Mutating a minibinder against a DUF6673 domain-containing protein

The target was a DUF6673 domain-containing protein from Clostridia.

Target sequence: MLIMGHEVQDLDFLDADVLEKVEAAGEKVVNECKKAGKAKKESEGVRIQCKAIAEFIDELFGKGTAEKLIKNGSNLFTCINVYGEVVSEIEKNKAEQNKKFDSIFDKYSIARIKRE

Starting minibinder: SAEARRAARNSLVPTPAALFMAYLASRFGDVGPAGGARAVRRSPLLRRLLRLVARQVERDFGGVEEDDLNDPERFALRVSRVLERQ

Folding the sequences together gives this model.
């Protein structure tokens, strides 16, 4: 799939092992954002969130992917914008895979057979 | 709303707004909506962050008005109410 002009590995959202990995990565990034809320210094909270986002990306798409997508990895605004682009592309790709899966049932449905 | 909660449950990964909500809930969760609004008022960083993610919040929570950006207490209260629905 294409994220911010960079080709990254495809994820099979119909594969239970892939879904489990994605779900676990999502739980981890949320938990890290909660930890950032407890940070004594604002700079520490920024670093925790930026690191959490970078790790989320690398866990899903392979080591070094976050470095390609995030051009200022210590800037919270940059990291959140990139995370938003990543999530948007994941959900789009998941919806496309689900639509293709659903079309298999339409191909063999009784309603479709009757029209031919 | 029940439809908004179903849409959130159907999301495979957390949205940017969900990450931001987790941060806010953790930082200000013990002080309630009024305490959260007070903390946002006292933090220029939190106000800038809310403005940055406004487009993502708009998608997830039905929009951010210009008055929300100029009244951080009001905006923090709206965010807290959405968190209570989830």
């Amino acid at each position: 799939m294409l994220i911010m002009g960079h080709e990254v590995q495809d994820l099979d959202f119909l594969d239970a092992d892939v879904l489990e990995k994605v779900e676990a990565a999502g739980e981890k990034v949320v938990n890290e954002c909660k930890k950032a809320g407890k940070a004594k210094k604002e700079s520490e909270g920024v670093r925790i969130q930026c690191k959490a986002i970078a790790e989320f990306i690398d866990e899903l798409f392979g080591k070094g992917t976050a470095e390609k997508l995030i051009k200022n990895g210590s800037n919270l605004f940059t990291c959140i914008n990139v995370y938003g682009e990543v999530v948007s592309e994941i959900e789009k790709n998941k919806a496309e895979q689900n639509k293709k899966f659903d079309s298999i049932f339409d191909k063999y449905s009784i309603a479709r057979i009757k029209r031919e | 709303s029940a439809e908004a909660r179903r849409a959130a449950r159907n999301s495979l990964v957390p949205t940017p707004a969900a990450l931001f909500m987790a941060y806010l809930a953790s930082r200000f969760g013990d002080v309630g909506p009024a305490g959260g609004a007070r903390a946002v008022r006292r933090s220029p960083l939190l106000r800038r962050l809310l403005r940055l993610v406004a487009r993502q919040v708009e998608r997830d929570f039905g929009g951010v008005e210009e008055d929300d950006l100029n009244d951080p207490e009001r905006f923090a209260l709206r965010v807290s109410r959405v968190l209570e629905r989830q």

All structures and binding outcomes described here were computed, and none was measured in an assay.

In trial 1, the S26G/F61Y variant showed improved predicted binding and became the best design so far. Binder S26, in helix 2, had hydrogen-bonded to the backbone of target K34, whereas glycine only grazed K34, G37 and K38. Position 61 made no lasting contact with either side chain. Removing the serine may have let the helix settle closer, but the mutations were not tested separately.

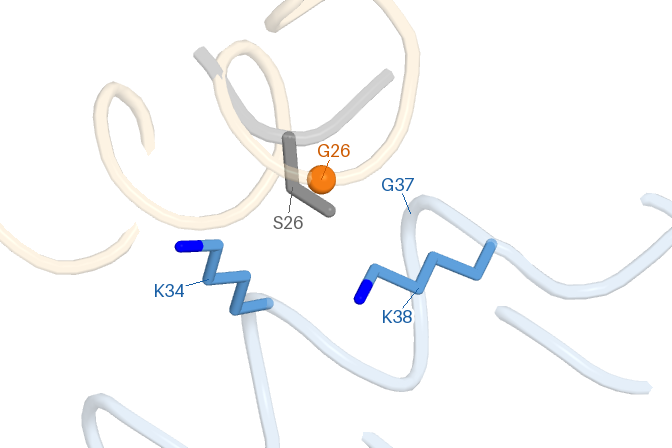
S26G beside target K34, G37 and K38, with the old side chain gray, the new one orange and target residues blue, as in all close-ups. Here and below, any dashes link polar atoms that lie close in one sampled model; the text counts only contacts that most of the models share.

In trial 2, the predicted consequence of L12E/P14F was a loss of binding. Loop residue L12 had lain against target F13, L19, V22 and K94, and glutamate, poorly suited to so greasy a patch, kept none of these contacts. Binder F14 retained the backbone hydrogen bond to target Y83, but neighbouring V13 left target F56 and V87. The pair was discarded.

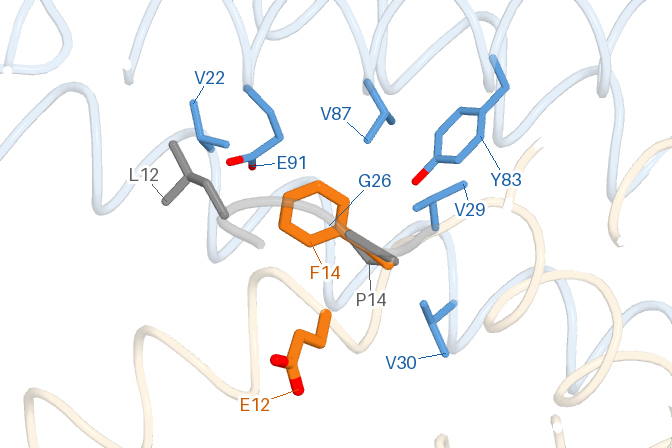
L12E/P14F with target V22, G26, V30, Y83 and V87.

In trial 3, A22M was expected to weaken binding, and it was dropped. Alanine in helix 2 had touched target V30, and methionine reached K34 as well. The added contact did not explain the loss, although a long side chain may fit poorly here.

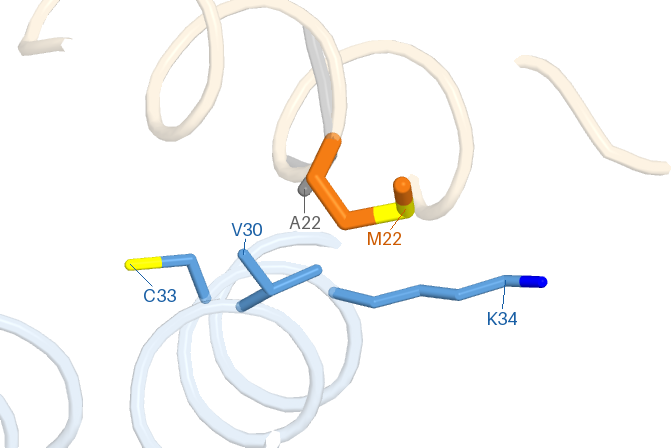
A22M with target V30, C33 and K34.

In trial 4, P14S/R48Q made the modelled interaction far weaker than that of the best design so far, and no reliable pose emerged. Binder P14 had rested on target G26 and V30, and R48, in helix 4, on target F77. Serine offers less nonpolar surface and loop rigidity than proline, but either mutation could have been responsible.

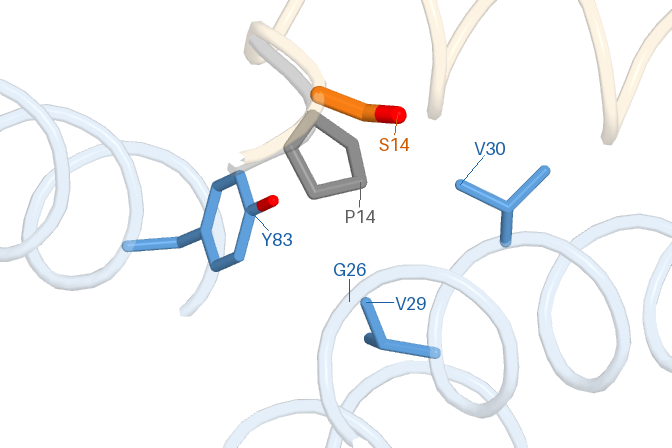
P14S with target G26, V29, V30 and Y83.

In trial 5, following A25T/Q56R, the predicted complex was more stable, and both mutations were carried forward. Binder Q56 in helix 4 had only brushed target G84. Arginine lay against it, hydrogen-bonded to its backbone and to N81, and formed a salt bridge with E85. Binder T25 merely grazed target K34, so the long, positive arginine was the likelier source of the gain.

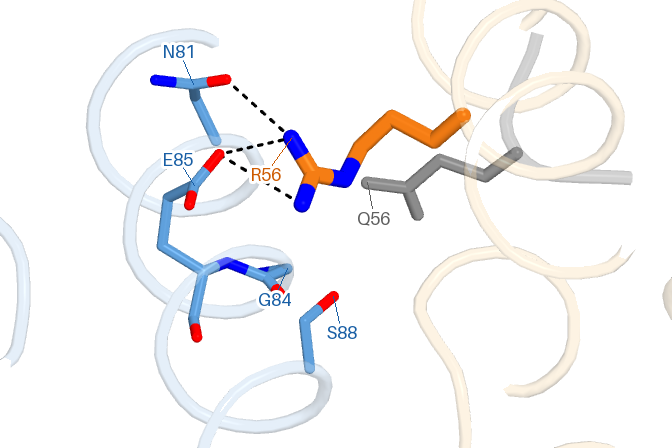
Q56R with target N81, G84, E85 and S88.

In trial 6, the L52Q/R56S variant showed reduced predicted binding and was set aside. Binder Q52 traded leucine's contact with target I80 for packing and a backbone hydrogen bond at F77. Serine was presumably too short to replace R56, whose hydrogen bonds and salt bridge vanished.

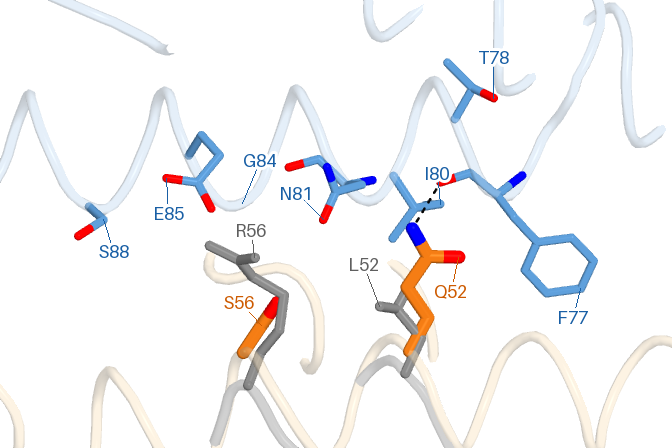
L52Q/R56S with target F77, I80, N81, G84 and E85.

In trial 7, the computed consequence of P16V/R56K was a large loss of binding, with no dependable pose. Binder P16 in helix 2 had sat against target Y83 and G84. Lysine preserved the charge at position 56 but lacks arginine's broad hydrogen-bonding group. The two effects could not be separated.

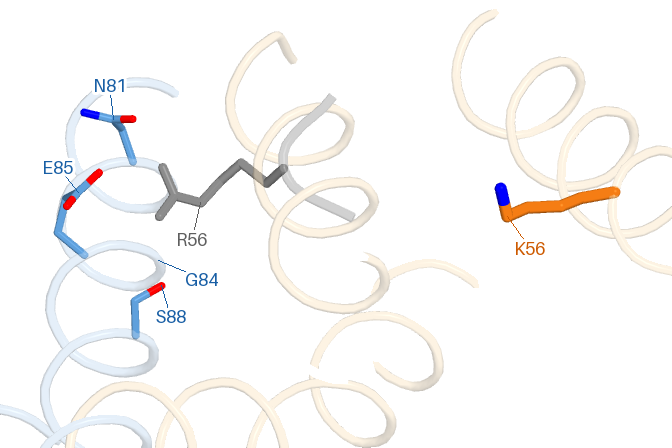
R56K, laid onto the earlier design's pose, with target N81, G84, E85 and S88.

In trial 8, R48W was expected to make binding far weaker, and it was rejected. Tryptophan lay on target F77 as arginine had, but binder P16 lost target G84 and binder L19 lost target I53. The bulky ring may have shifted the binder, or the positive charge may have mattered.

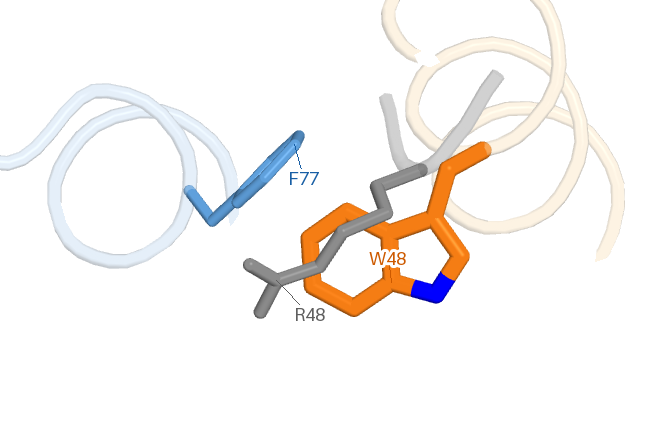
R48W with target F77.

In trial 9, R56Q/R59K weakened the modelled interaction relative to the best design so far. Glutamine lost arginine's hold on target N81, G84 and E85, while neither residue at binder position 59 made sustained contact. This supported the value of R56, and both arginines stayed.

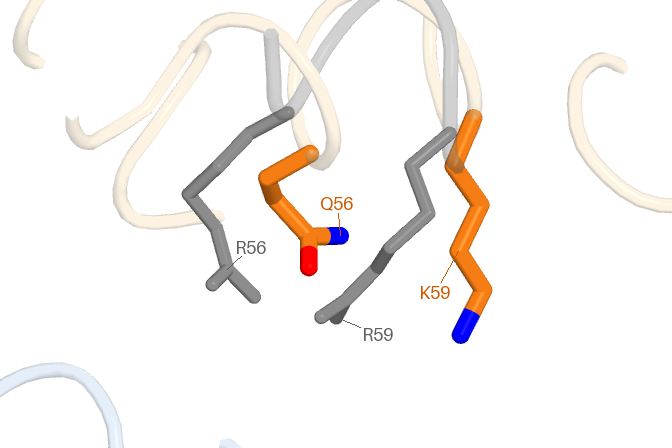
R56Q/R59K, with the old binder laid onto the new pose and no target residue close enough to draw.

In trial 10, following R27H, the predicted complex was far less stable. Histidine in helix 2 kept arginine's contact with target G37 and even added a hydrogen bond to its backbone. As in several other variants, binder P16 and L19 lost contacts, but the size of the loss was not explained. R27 was retained.

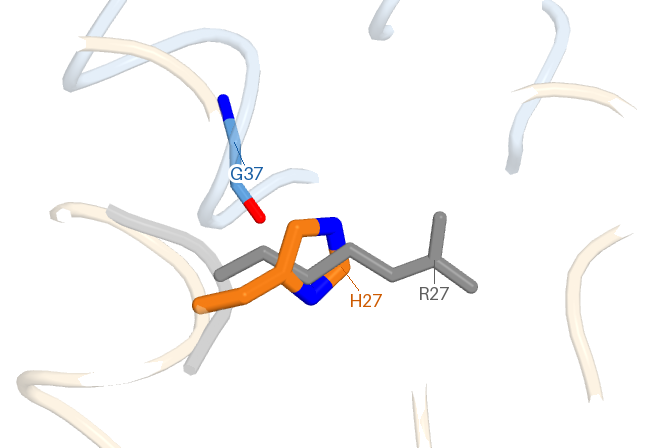
R27H with target G37.

In trial 11, the R27D/R56S variant showed greatly reduced predicted binding and had no credible pose. It reversed the charge beside target G37 and removed the arginine that paired with target E85. Both positions had already fared badly when changed.

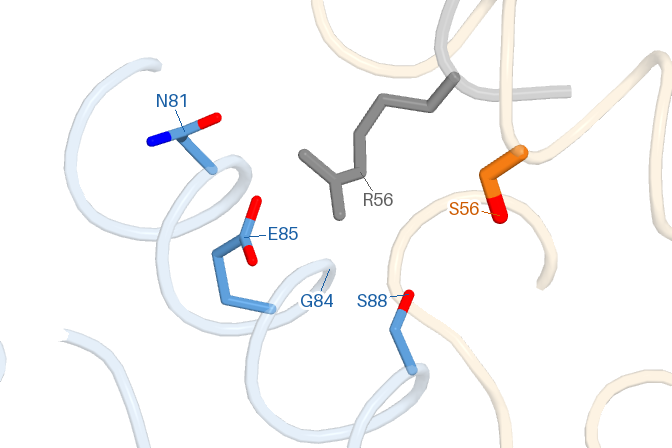
R56S, laid onto the earlier design's pose, with target N81, G84, E85 and S88.

In trial 12, the predicted consequence of R48H/L52E was a large loss of binding. Binder H48 still lay on target F77, but E52 gave up target I80 and hardly reached F77. A carboxylate probably suited this hydrophobic surface poorly, although the loss of R48 may also have contributed. Neither mutation was kept.

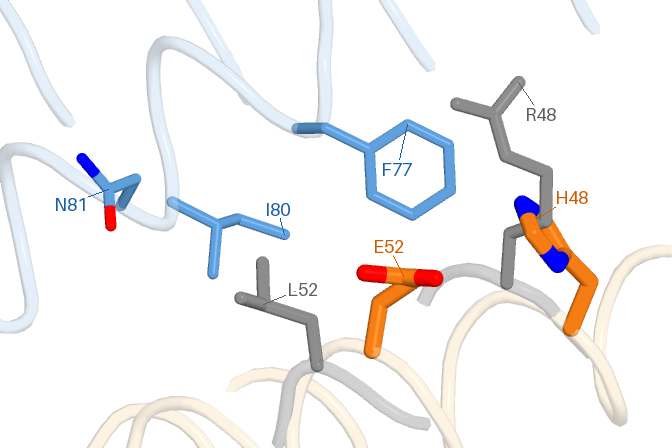
R48H/L52E with target F77, I80 and N81.

In trial 13, L19E was expected to weaken binding severely, and no trustworthy pose was found. Binder L19 in helix 2 had nestled among target V29, V30, C33, I53 and Y83. Burying a charge in such a nonpolar pocket is costly, which probably accounted for the result.

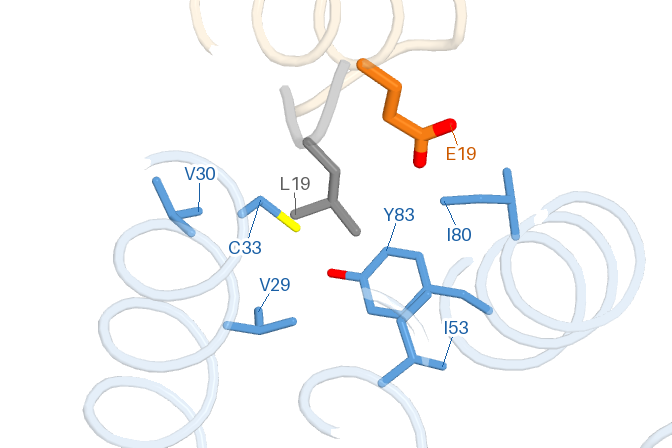
L19E, laid onto the earlier design's pose, with target V29, V30, C33, I53 and Y83.

In trial 14, N10R/R59Y left the modelled interaction about as strong as that of the best design so far, and it was not adopted. Loop position 10 only skimmed target K94 as asparagine, and E91 and K94 as arginine. Binder position 59 remained without a stable contact, so little changed at the interface.

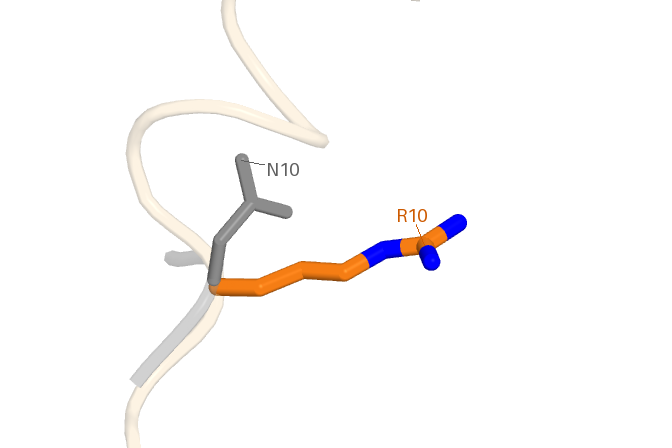
N10R, with no target residue close enough to draw.

In trial 15, following L45F, the predicted complex was more stable, and this variant became the best design so far. Leucine in helix 4 had touched target E42, L76 and F77, whereas phenylalanine lay against V46 and L76. The larger ring plausibly filled this hydrophobic site better.

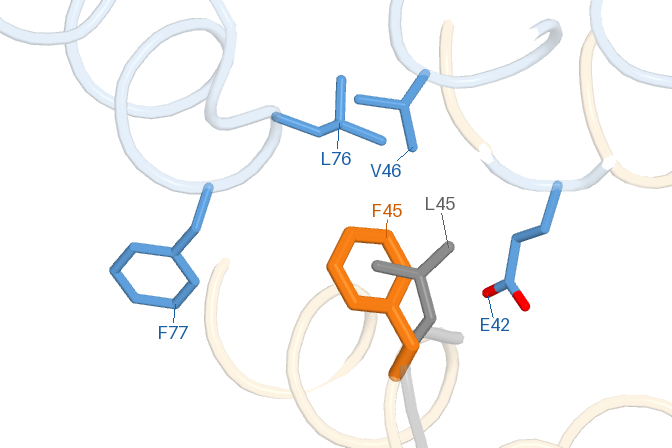
L45F with target E42, V46, L76 and F77.

In trial 16, the S11Q/A22M variant showed much poorer predicted binding and was discarded. Loop residue Q11 leaned on target E91, which serine had only grazed, and binder M22 added target V30 to alanine's contact with K34. These contacts did not explain the loss, but A22M had already been unfavorable alone.

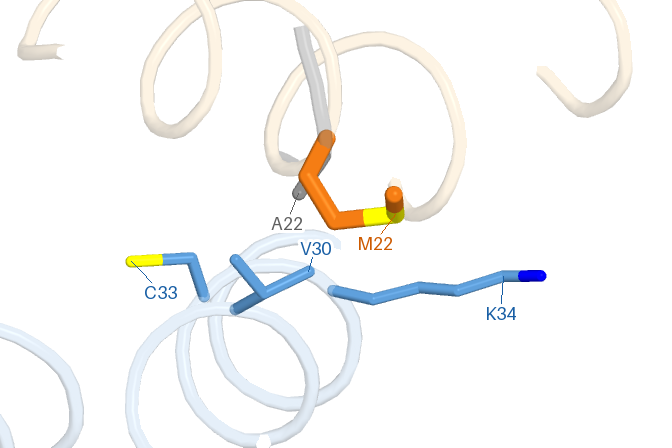
A22M with target V30, C33 and K34.

In trial 17, the computed consequence of R81E was a large loss of binding, so arginine stayed. Neither residue at this position in binder helix 5 held a contact with the target. The charge reversal may have acted through the binder's own fold or through longer-range electrostatics.

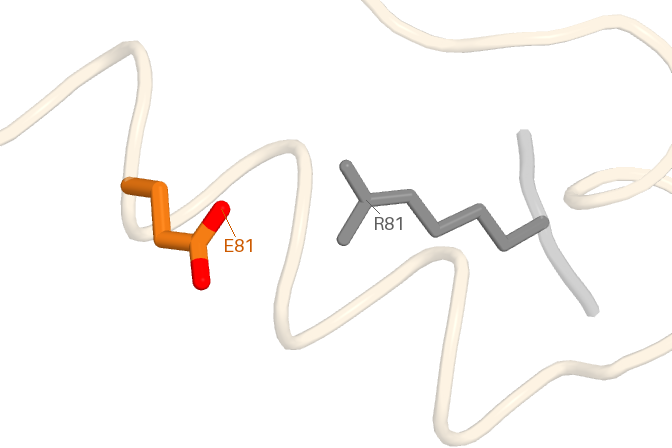
R81E, with the old binder laid onto the new pose and no target residue close enough to draw.

In trial 18, A17P/L77E was expected to make binding far weaker, and it was rejected. Neither binder position engaged the target consistently, though binder L12 lost its contact with target E23. Proline in helix 2 or a charge replacing leucine in helix 5 could have disturbed the fold.

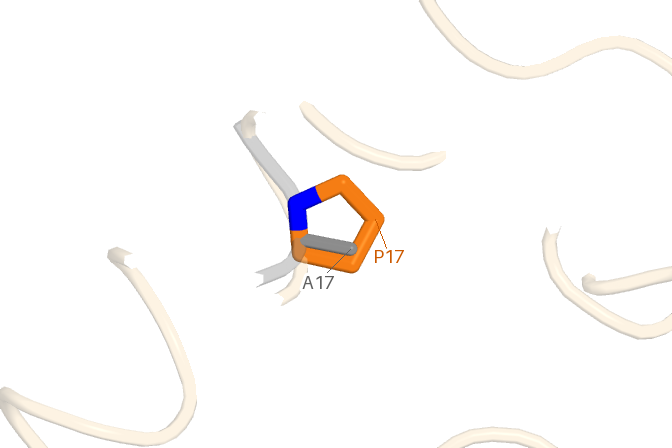
A17P, with no target residue close enough to draw.

In trial 19, E84R strengthened the modelled interaction relative to the best design so far, and it was kept. Position 84 in binder helix 5 made no lasting contact before or after, and binder L12 again lost target E23, so contacts did not explain the gain. Together with R81E, the result suggested that positive charge on this helix helped indirectly.

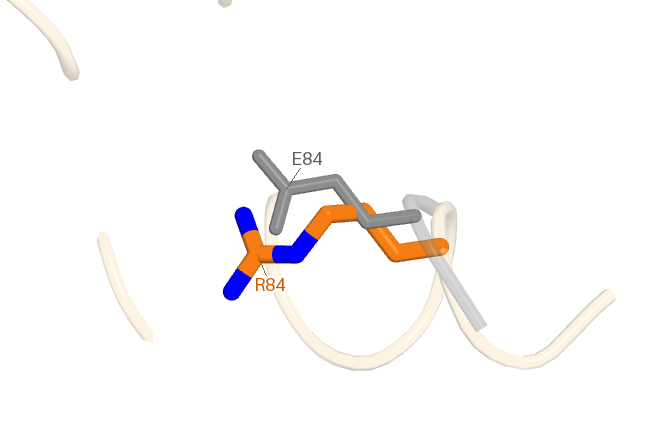
E84R, with no target residue close enough to draw.

The best design overall was A25T/S26G/L45F/Q56R/F61Y/E84R, which had a confidently modelled interface and was predicted to bind far better than the starting minibinder.

Final sequence: SAEARRAARNSLVPTPAALFMAYLTGRFGDVGPAGGARAVRRSPFLRRLLRLVARRVERDYGGVEEDDLNDPERFALRVSRVLRRQ

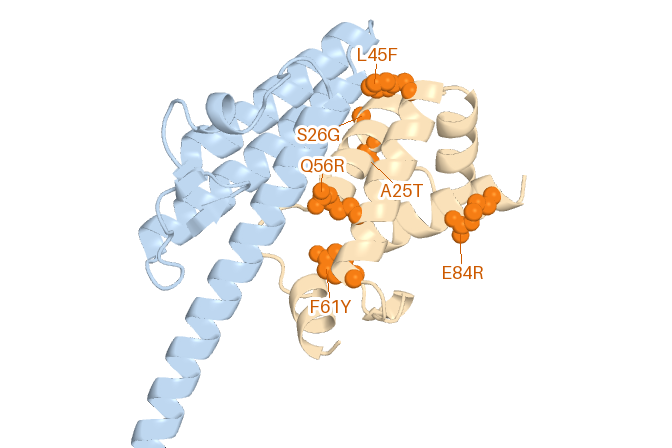
The whole final complex, with the target pale blue, the binder pale orange and side chains that differ from the start as orange spheres.

The predictions favored a binder that covered the target's hydrophobic surfaces with nonpolar side chains. In the loop, binder L12 lay on target F13, L19 and V22, binder V13 on target F56, V87 and I90, and binder P14 on target G26 and V30. In helix 2, binder P16 met target Y83, and binder L19 filled the pocket around target V29, V30, C33 and I53. In helix 4, an aromatic ring at position 45 suited target V46 and L76, while L49 and L52 covered target F77.

The predictions also favored arginine at binder position 56, facing target N81 and E85, at 27 beside target G37, at 48 over target F77, and at 81 and 84 away from the interface. Small residues were preferred at binder positions 22 and, less certainly, 26. The changes to avoid were methionine at 22, glutamate at 19 or 81 and, on the evidence of paired mutations, glutamate at 12 or 52 and replacement of either P14 or P16.